# Mutating a minibinder against a bacterial helix-turn-helix protein

The target was a bacterial helix-turn-helix domain-containing protein.

Target sequence: MKTAIESPQAKAERLLMAMFPDKDDLKKLTASNRSHEKMDLLRQTIAQLIIEGIPTAVIARILKTGQATIQYHARWLEKNGRIVKPSRFAHWIDAREV

Starting binder: MTEKEYKKIEKQFEKLAKEIYKKADKLKKERKLKGKEAEEFNYEIIDGMIEYVEKNYESEDEMETIANLSEKEFKKLAKFVLKKLKNQ

Here is the predicted structure of the unmutated complex.
């Protein structure tokens, strides 16, 4: 049994604060320009939140984007070897690891 | 690319992906997919959309390519994705 007293939103916010101790860096995730560096940082942030079990709807809300967009970035990262597979086929195989 | 252009691409991609998610709702119910299983099915939809783009377009950005599809092209993509999922 899991002691889950922390809401998904609170957990996501705590994780973001750990990943970006400087709040100005966190603001850069939602900045308007689309450099490869900022897009890569956004995708890695999305991947980490997904790995930690944050629902994609919550991720989308916190990052001010859409749920399908979050899922696309996660899939892009998997395709490009940047993360171990997200929970694809989890309902088929119970041996899925983080 | 400007923020305005990127937001248009993202919004259009969301709209089109959600249309396919909605068309797949019957399959999710027939297969009794709930919670995480239903979300995984949506990932399969995304995979199918990417696969279609890879097979039919020279694309450096699948989200942008999908967002710019004509209605006719999108219908072909949606048919491909749904047929693939029905055959699983």
């Amino acid at each position: 049994m899991k002691t889950a007293i922390e809401s998904p939103q609170a957990k996501a916010e705590r994780l973001l604060m750990a990943m970006f101790p400087d709040k100005d860096d966190l603001k850069k995730l939602t900045a308007s320009n689309r450099s490869h560096e900022k897009m890569d940082l956004l995708r890695q942030t999305i991947a980490q939140l997904i790995i930690e079990g944050i629902p994609t709807a919550v991720i989308a809300r916190i990052l001010k984007t859409g749920q399908a967009t979050i899922q696309y970035h996660a899939r892009w990262l998997e395709k490009n070897g940047r993360i171990v597979k997200p929970s694809r086929f989890a309902h088929w195989i119970d041996a899925r690891e983080v | 690319m400007t923020e305005k252009e990127y937001k248009k691409i993202e919004k259009q991609f969301e709209k089109l992906a959600k249309e396919i998610y909605k068309k797949a709702d019957k399959l999710k119910k027939e297969r009794k997919l709930k919670g995480k299983e239903a979300e995984e099915f949506n990932y399969e939809i995304i995979d199918g959309m990417i696969e279609y783009v890879e097979k039919n377009y020279e694309s450096e950005d699948e989200m942008e390519t999908i967002a710019n599809l004509s209605e006719k092209e999108f219908k072909k993509l949606a048919k491909f994705v749904l047929k693939k999922l029905k055959n699983q």

All structures and outcomes here were computed by predicting and comparing complexes, and none was measured.

## Binder helices 1 and 2 against target Thr69 and Tyr72

Step 1 changed binder glutamate 10 to serine, tyrosine 21 to valine and glutamate 44 to tyrosine. Glu10 had hydrogen-bonded to target Thr65 and Tyr21 to target Gln71, while Glu44 had no steady partner. Interaction was predicted to be strongly disfavoured relative to the parent, meaning the best design so far. No reliable binding pose emerged, possibly because the shorter side chains could not reach those partners.

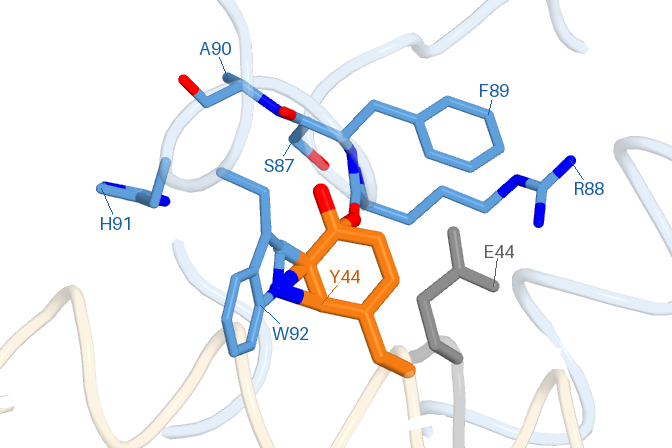
Glutamate 44 to tyrosine near target Arg88 and Phe89, with the old side chain gray, the new one orange and target residues blue. Dashes in these pictures mark polar contacts in a single prediction; only those that persist from model to model count as bonds in the text.

Step 2 changed glutamate 10 to glycine, isoleucine 46 to threonine and methionine 63 to lysine. Binder Glu10 had rested on target Thr69, and Ile46 and Met63 on target Tyr72. The variant showed a large loss in predicted affinity and could not be placed with confidence. Polar groups probably made poor cover for the tyrosine ring, and glycine tends to loosen helices.

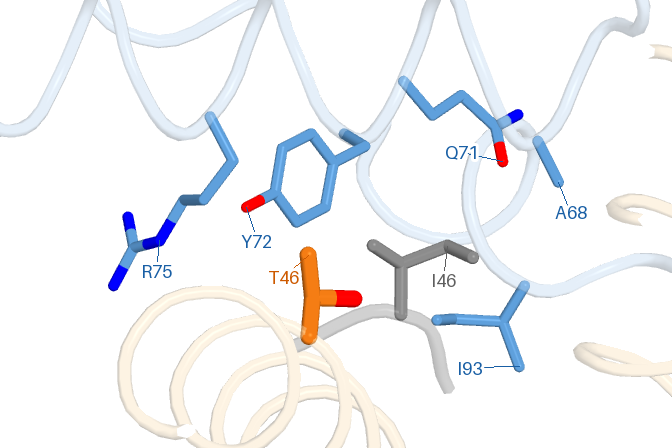
Isoleucine 46 to threonine beside target Gln71, Tyr72 and Arg75.

Step 3 mutated tyrosine 6 to glutamate, glutamate 14 to aspartate and glutamate 54 to tyrosine. Binder Tyr6 had lain against target Arg34 and Met39, Glu14 had hydrogen-bonded to the target backbone from Gln67 to Thr69, and Glu54 had paired with target Lys79. The consequence was greatly weakened predicted binding, with no dependable pose. Several patches were disturbed together, so the cause stayed open.

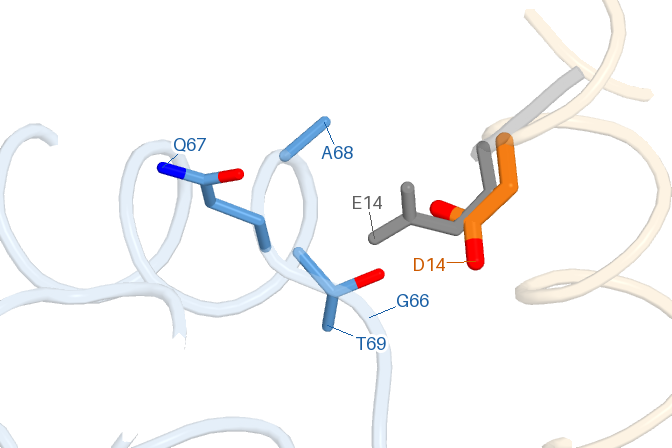
Glutamate 14 to aspartate, overlaid on the parent's pose by target Gly66 to Thr69.

Step 4 changed methionine 1 to arginine, glutamate 14 to lysine and aspartate 47 to glutamine. The old residues had met target Arg34, the backbone around Ala68, and Arg75, respectively. Computed against the parent, the outcome was strongly negative for binding, and the complex was left undefined. Glu14 sat at the start of a target helix, where exposed backbone NH groups favour a hydrogen-bond acceptor, so lysine was a likely mismatch.

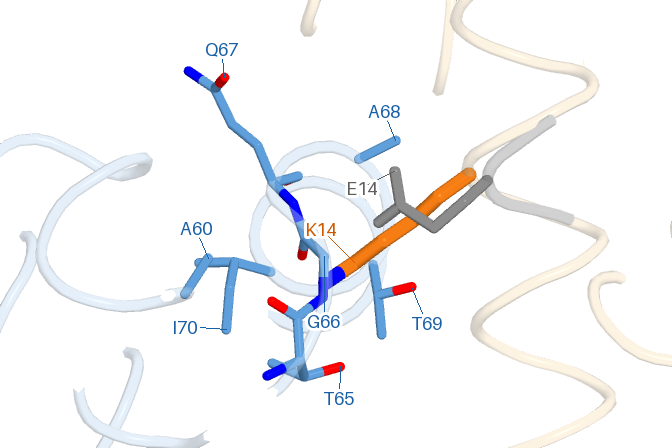
Glutamate 14 to lysine, overlaid on the parent's pose near target Gln67, Ala68 and Thr69.

Step 5 changed phenylalanine 13 to glutamate and glutamate 14 to tryptophan. Binder Phe13 had covered target Ala68, Thr69 and Tyr72, beside the helix cap formed by Glu14. The binder was now predicted to bind far less readily and found no convincing position. It had plausibly lost both a nonpolar contact and the cap.

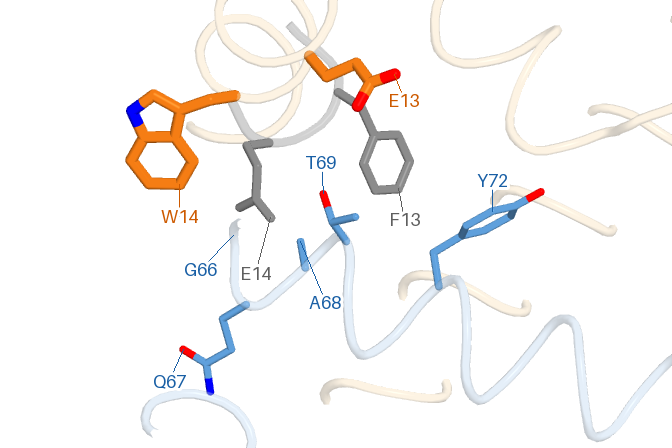
Phenylalanine 13 to glutamate and glutamate 14 to tryptophan, overlaid on the parent's pose by target Ala68, Thr69 and Tyr72.

## The target's Arg34 loop and the Arg75 face

Step 6 changed glutamate 3 to aspartate, glutamate 39 to aspartate and aspartate 61 to asparagine. Their target partners had been Ser32, Thr56 and Arg34, respectively. Afterwards the binder showed a gain in predicted affinity and became the parent. In a shifted pose, Asp3 reached target Asn33 and Ser35, Asp39 hydrogen-bonded to target Gln67 and Gln71, and Glu10 took over the salt bridge to target Arg34. The gain may have come from this overall reseating.

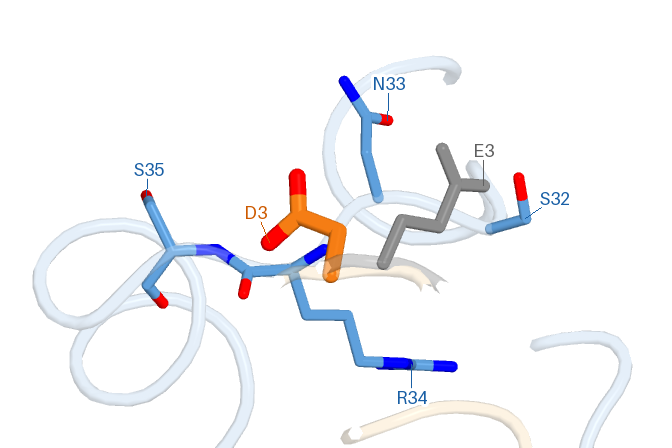
Glutamate 3 to aspartate by target Ser32 to Ser35, with the old binder overlaid on the new pose.

Step 7 mutated tyrosine 6 to tryptophan, lysine 36 to phenylalanine and aspartate 47 to serine. Binder Tyr6 had touched target Arg34 and Met39, Lys36 had grazed target Phe89 and His91, and Asp47 had salt-bridged target Arg75. Predicted interaction was essentially unaffected, and the parent stayed. Trp6 still met target Arg34, Phe36 lay on target Arg88 and His91, and Ser47 hydrogen-bonded to target Arg75. That salt bridge therefore seemed replaceable, at least in this combination.

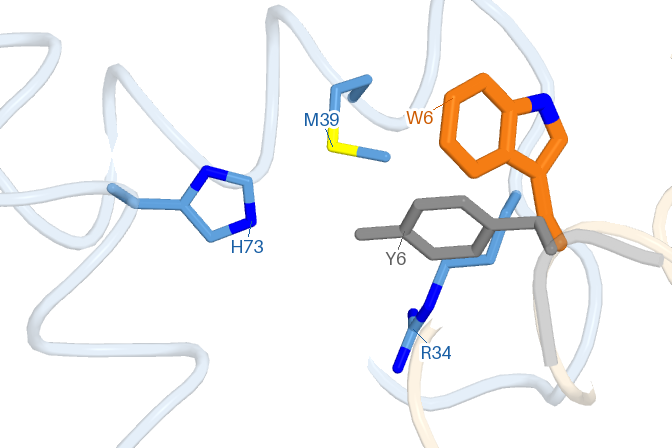
Tyrosine 6 to tryptophan beside target Arg34 and Met39.

Step 8 changed tyrosine 43 to arginine, isoleucine 50 to glutamate and glutamate 62 to leucine. Binder Tyr43 had nestled among target Gln71, Ala74, Arg75 and Trp92 and bonded to Glu78. Ile50 had covered target Tyr72 and Arg75, and Glu62 had hydrogen-bonded to that tyrosine. The variant lost predicted affinity. Arg43 and Glu50 formed salt bridges with target Glu78 and Lys79, which apparently did not repay the lost packing.

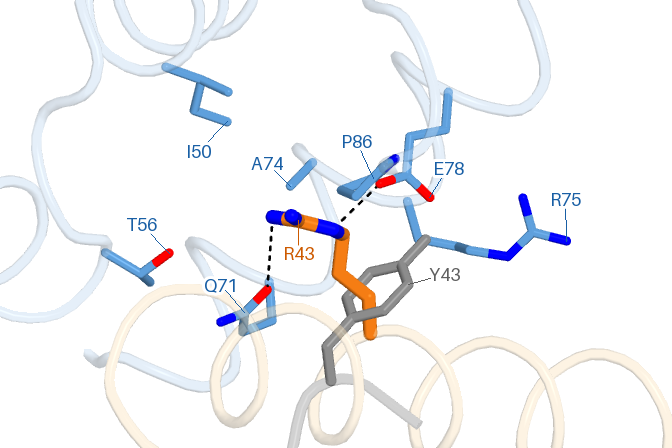
Tyrosine 43 to arginine among target Gln71, Ala74, Arg75 and Glu78.

## Binder helix 1 along target Thr65 to Thr69

Step 9 changed tyrosine 6 to phenylalanine, glutamate 10 to isoleucine and phenylalanine 13 to isoleucine. Together these had contacted target Arg34, Met39, Thr65, Ala68, Thr69 and Tyr72. The result was much weaker modelled binding and no trustworthy pose. Removing polar groups and an aromatic ring from one helix face may have left too little to position it.

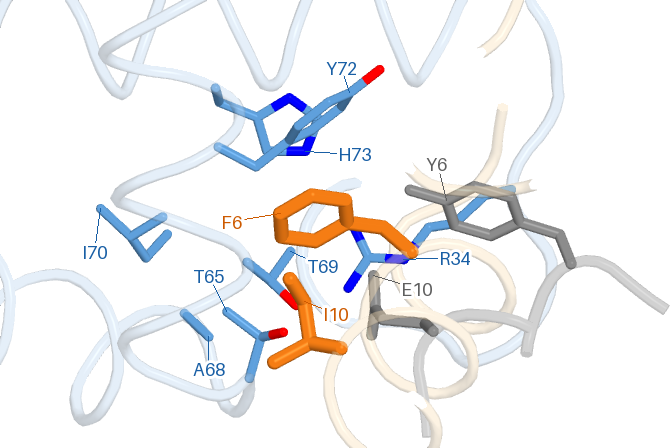
Tyrosine 6 to phenylalanine and glutamate 10 to isoleucine, overlaid on the parent's pose near target Arg34, Thr65 and Thr69.

Step 10 combined glutamate 10 to isoleucine with glutamate 62 to phenylalanine and glutamine 88 to tyrosine. The old residues had hydrogen-bonded to target Thr65, Tyr72 and Arg88, respectively. The computed comparison with the parent was negative for binding. The binder shifted and those bonds vanished, with Ile10 only skimming the target and Phe62 resting on target Tyr72. Because a pose survived, Ile10 alone probably did not explain step 9.

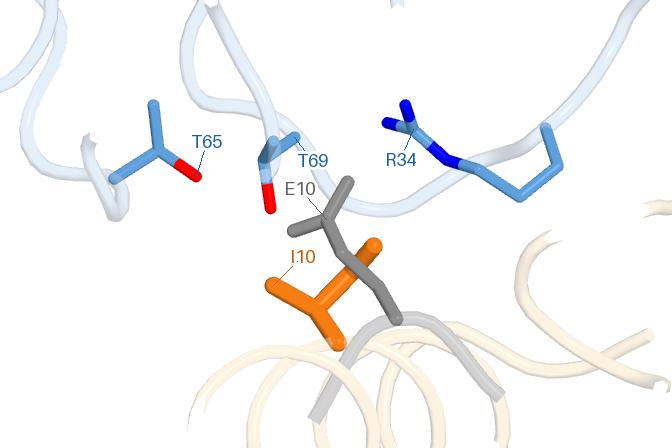
Glutamate 10 to isoleucine beside target Arg34, Thr65 and Thr69.

Step 11 changed glutamate 14 to asparagine and glutamate 51 to aspartate. Binder Glu14 had capped target Ala68 and Thr69, while Glu51 had hardly reached target Arg75. The binder was now expected to bind more readily, and both mutations were carried forward. Asn14 kept the capping bonds, Asp51 stayed marginal, and Glu10 gained a bond to target Thr69 while losing its bridge to target Arg34. The cap apparently needed an acceptor but no charge.

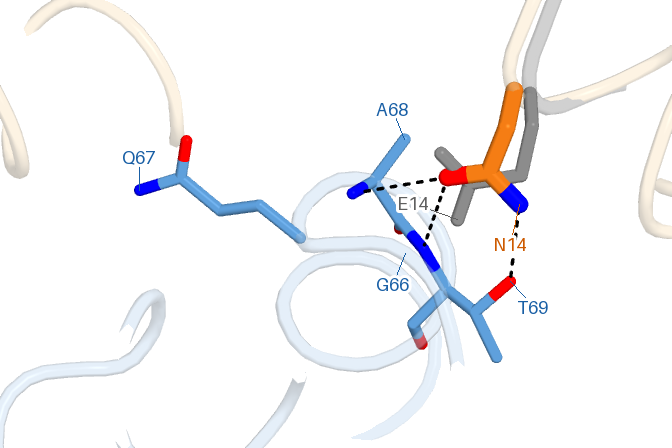
Glutamate 14 to asparagine against target Gly66 to Thr69.

Step 12 mutated methionine 1 to aspartate, aspartate 3 to glutamate and glutamate 54 to tyrosine. Binder Met1 had no lasting contact, Asp3 had touched target Ser32, and Glu54 had by now paired with target Arg75. Interaction was predicted to be heavily disfavoured, with no credible pose. Tyr54 had also featured in step 3, which cast suspicion on the lost salt bridge without isolating it.

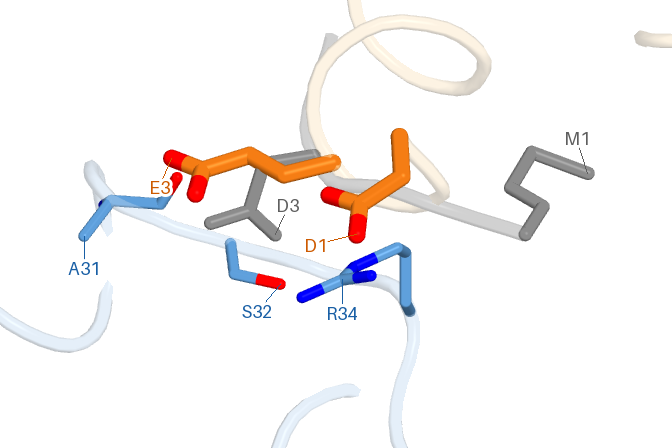
Methionine 1 to aspartate and aspartate 3 to glutamate, overlaid on the parent's pose near target Ser32 and Arg34.

Step 13 changed asparagine 14 to tryptophan, aspartate 47 to tyrosine and glutamate 62 to aspartate. These had supplied the cap, a salt bridge to target Arg75 and a hydrogen bond to target Tyr72. Predicted affinity fell far below the parent's, and the binder's placement was uncertain. As in step 5, tryptophan was probably too bulky and offered the target backbone no acceptor.

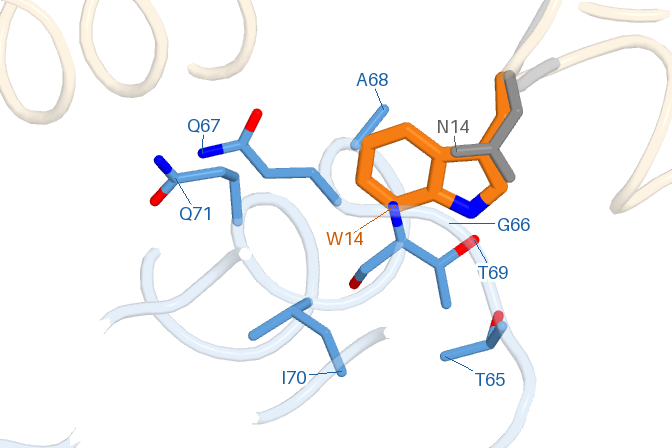
Asparagine 14 to tryptophan, overlaid on the parent's pose by target Gly66, Ala68 and Thr69.

## Binder helix 2 across target Tyr72, Arg75 and Glu78

Step 14 changed threonine 2 to glutamine and isoleucine 50 to tyrosine. Binder Thr2 had no stable partner, whereas Ile50 had sat on target Tyr72 and Arg75. The variant suffered a large loss in computed affinity. Gln2 remained free and Tyr50 kept the same partners, but binder Phe13 and Ile46 came off target Tyr72. The larger ring likely crowded them away.

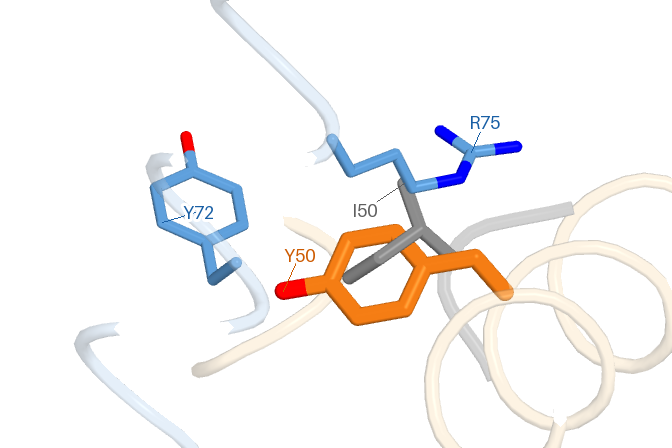
Isoleucine 50 to tyrosine against target Tyr72 and Arg75.

Step 15 changed asparagine 14 to tyrosine, tyrosine 21 to methionine and tyrosine 43 to leucine. Binder Asn14 had formed the cap, Tyr21 had leaned on target Ala68, and Tyr43 had bonded to target Glu78. The consequence was sharply weakened predicted binding. The pose moved, Tyr14 made no capping bonds, Met21 made only glancing contact, and Leu43 missed target Ala74 and Glu78. Binder Glu10 also lost its hydrogen bonds, suggesting that packing could not replace the polar anchors.

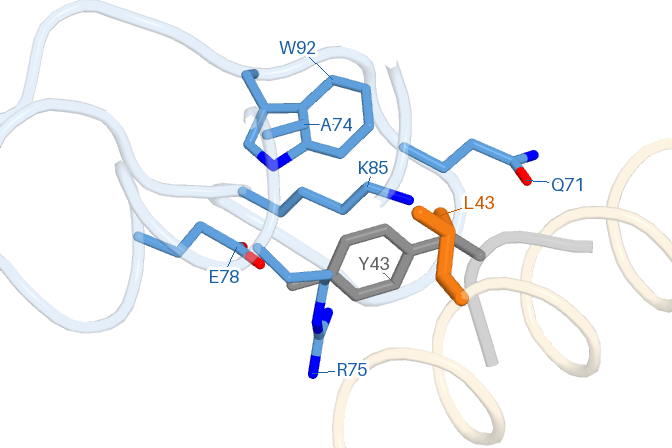
Tyrosine 43 to leucine among target Gln71, Arg75, Glu78 and Trp92.

Step 16 mutated tyrosine 43 to phenylalanine, isoleucine 50 to leucine and glutamate 54 to aspartate. Binder Tyr43 had bonded to target Glu78, and both other residues had contacted target Arg75. The computed outcome was strongly negative for binding. Phe43 kept the ring's packing without the hydrogen bond, Leu50 touched only target Tyr72, and Asp54 switched to target Lys79. These conservative mutations may together have loosened the hold on target Arg75 and Glu78.

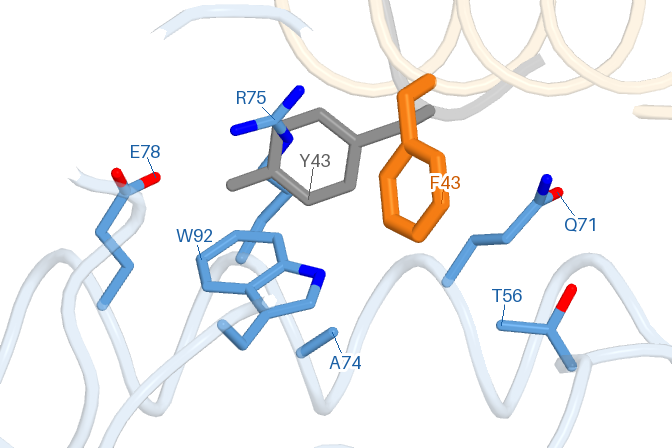
Tyrosine 43 to phenylalanine beside target Ala74, Arg75, Glu78 and Trp92.

Step 17 changed glutamate 10 to lysine, tyrosine 21 to phenylalanine and tyrosine 43 to phenylalanine. Binder Glu10 had bonded to target Thr65 and Thr69, Tyr21 had touched target Ala68, and Tyr43 had bonded to target Glu78. The binder was predicted to engage far less readily, and no clear pose formed. A positive charge near target Arg34 and the missing hydroxyl at binder position 43 were both plausible causes.

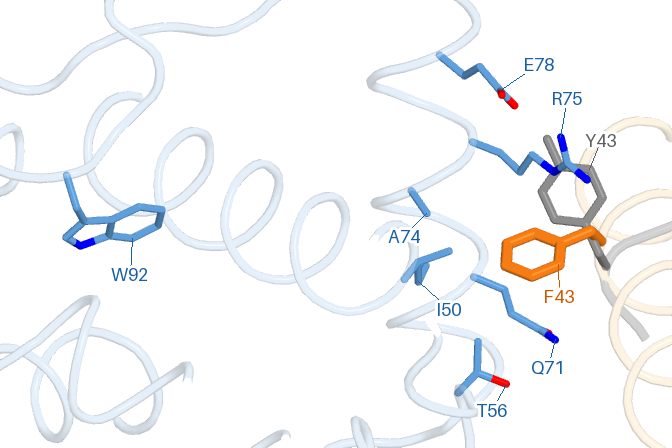
Tyrosine 43 to phenylalanine near target Gln71, Glu78 and Trp92.

Step 18 changed glutamate 40 to aspartate, isoleucine 46 to valine and isoleucine 50 to valine. Binder Glu40 had brushed the target loop from Arg88 to Ala90, and both isoleucines had touched target Tyr72. The binder showed a gain in predicted affinity over the parent, and the mutations were kept. The valines retained their partners, while Asp40 salt-bridged target Lys85 and lay against Phe89. Binder Lys36 bonded to that loop's backbone, and Glu44 paired with target Arg88. Shorter side chains perhaps let helix 2 settle closer, though none was tested alone.

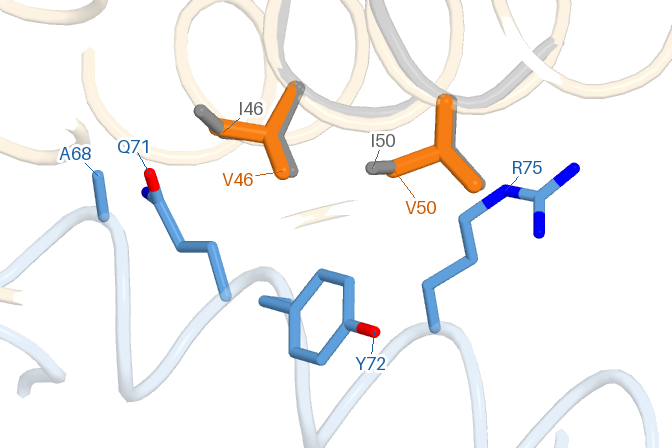
Isoleucines 46 and 50 to valine against target Ala68, Gln71, Tyr72 and Arg75.

## The whole interface

The best design came from step 18, also carried the mutations of steps 6 and 11, and was predicted to bind far better than the start, with a confidently modelled interface.

Final binder: MTDKEYKKIEKQFNKLAKEIYKKADKLKKERKLKGKEADDFNYEIVDGMVDYVEKNYESENEMETIANLSEKEFKKLAKFVLKKLKNQ

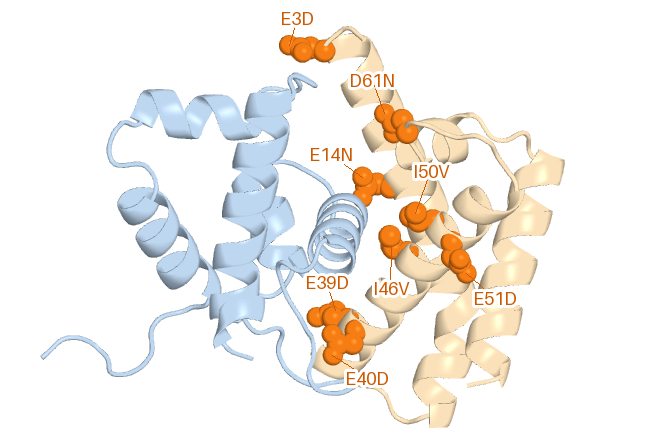
The final complex, with the target pale blue, the binder pale orange and side chains that differ from the start as orange spheres.

The predictions favoured a binder anchored by hydrogen bonds along the target helix that begins at Gln67. That meant an acceptor at binder position 14 to cap the helix, with asparagine in the best design, Glu10 for target Thr65 and Thr69, and Tyr43 for both its ring packing and its bond to target Glu78. Around target Tyr72, they favoured nonpolar cover from binder Phe13, Met63 and compact, beta-branched residues at 46 and 50, plus a hydrogen bond from Glu62. Acidic binder residues at 40, 44 and 54 suited target Lys85, Arg88 and Arg75, while positions 6 and 47 showed some tolerance.

They disfavoured designs with aromatics or lysine at binder position 14, tyrosine at 50, or replacements for Glu10, Phe13, Tyr43 or Glu54. Since every step combined mutations, these preferences remained inferences, but new salt bridges or bulk generally did not compensate for disturbing the central packing and hydrogen bonds.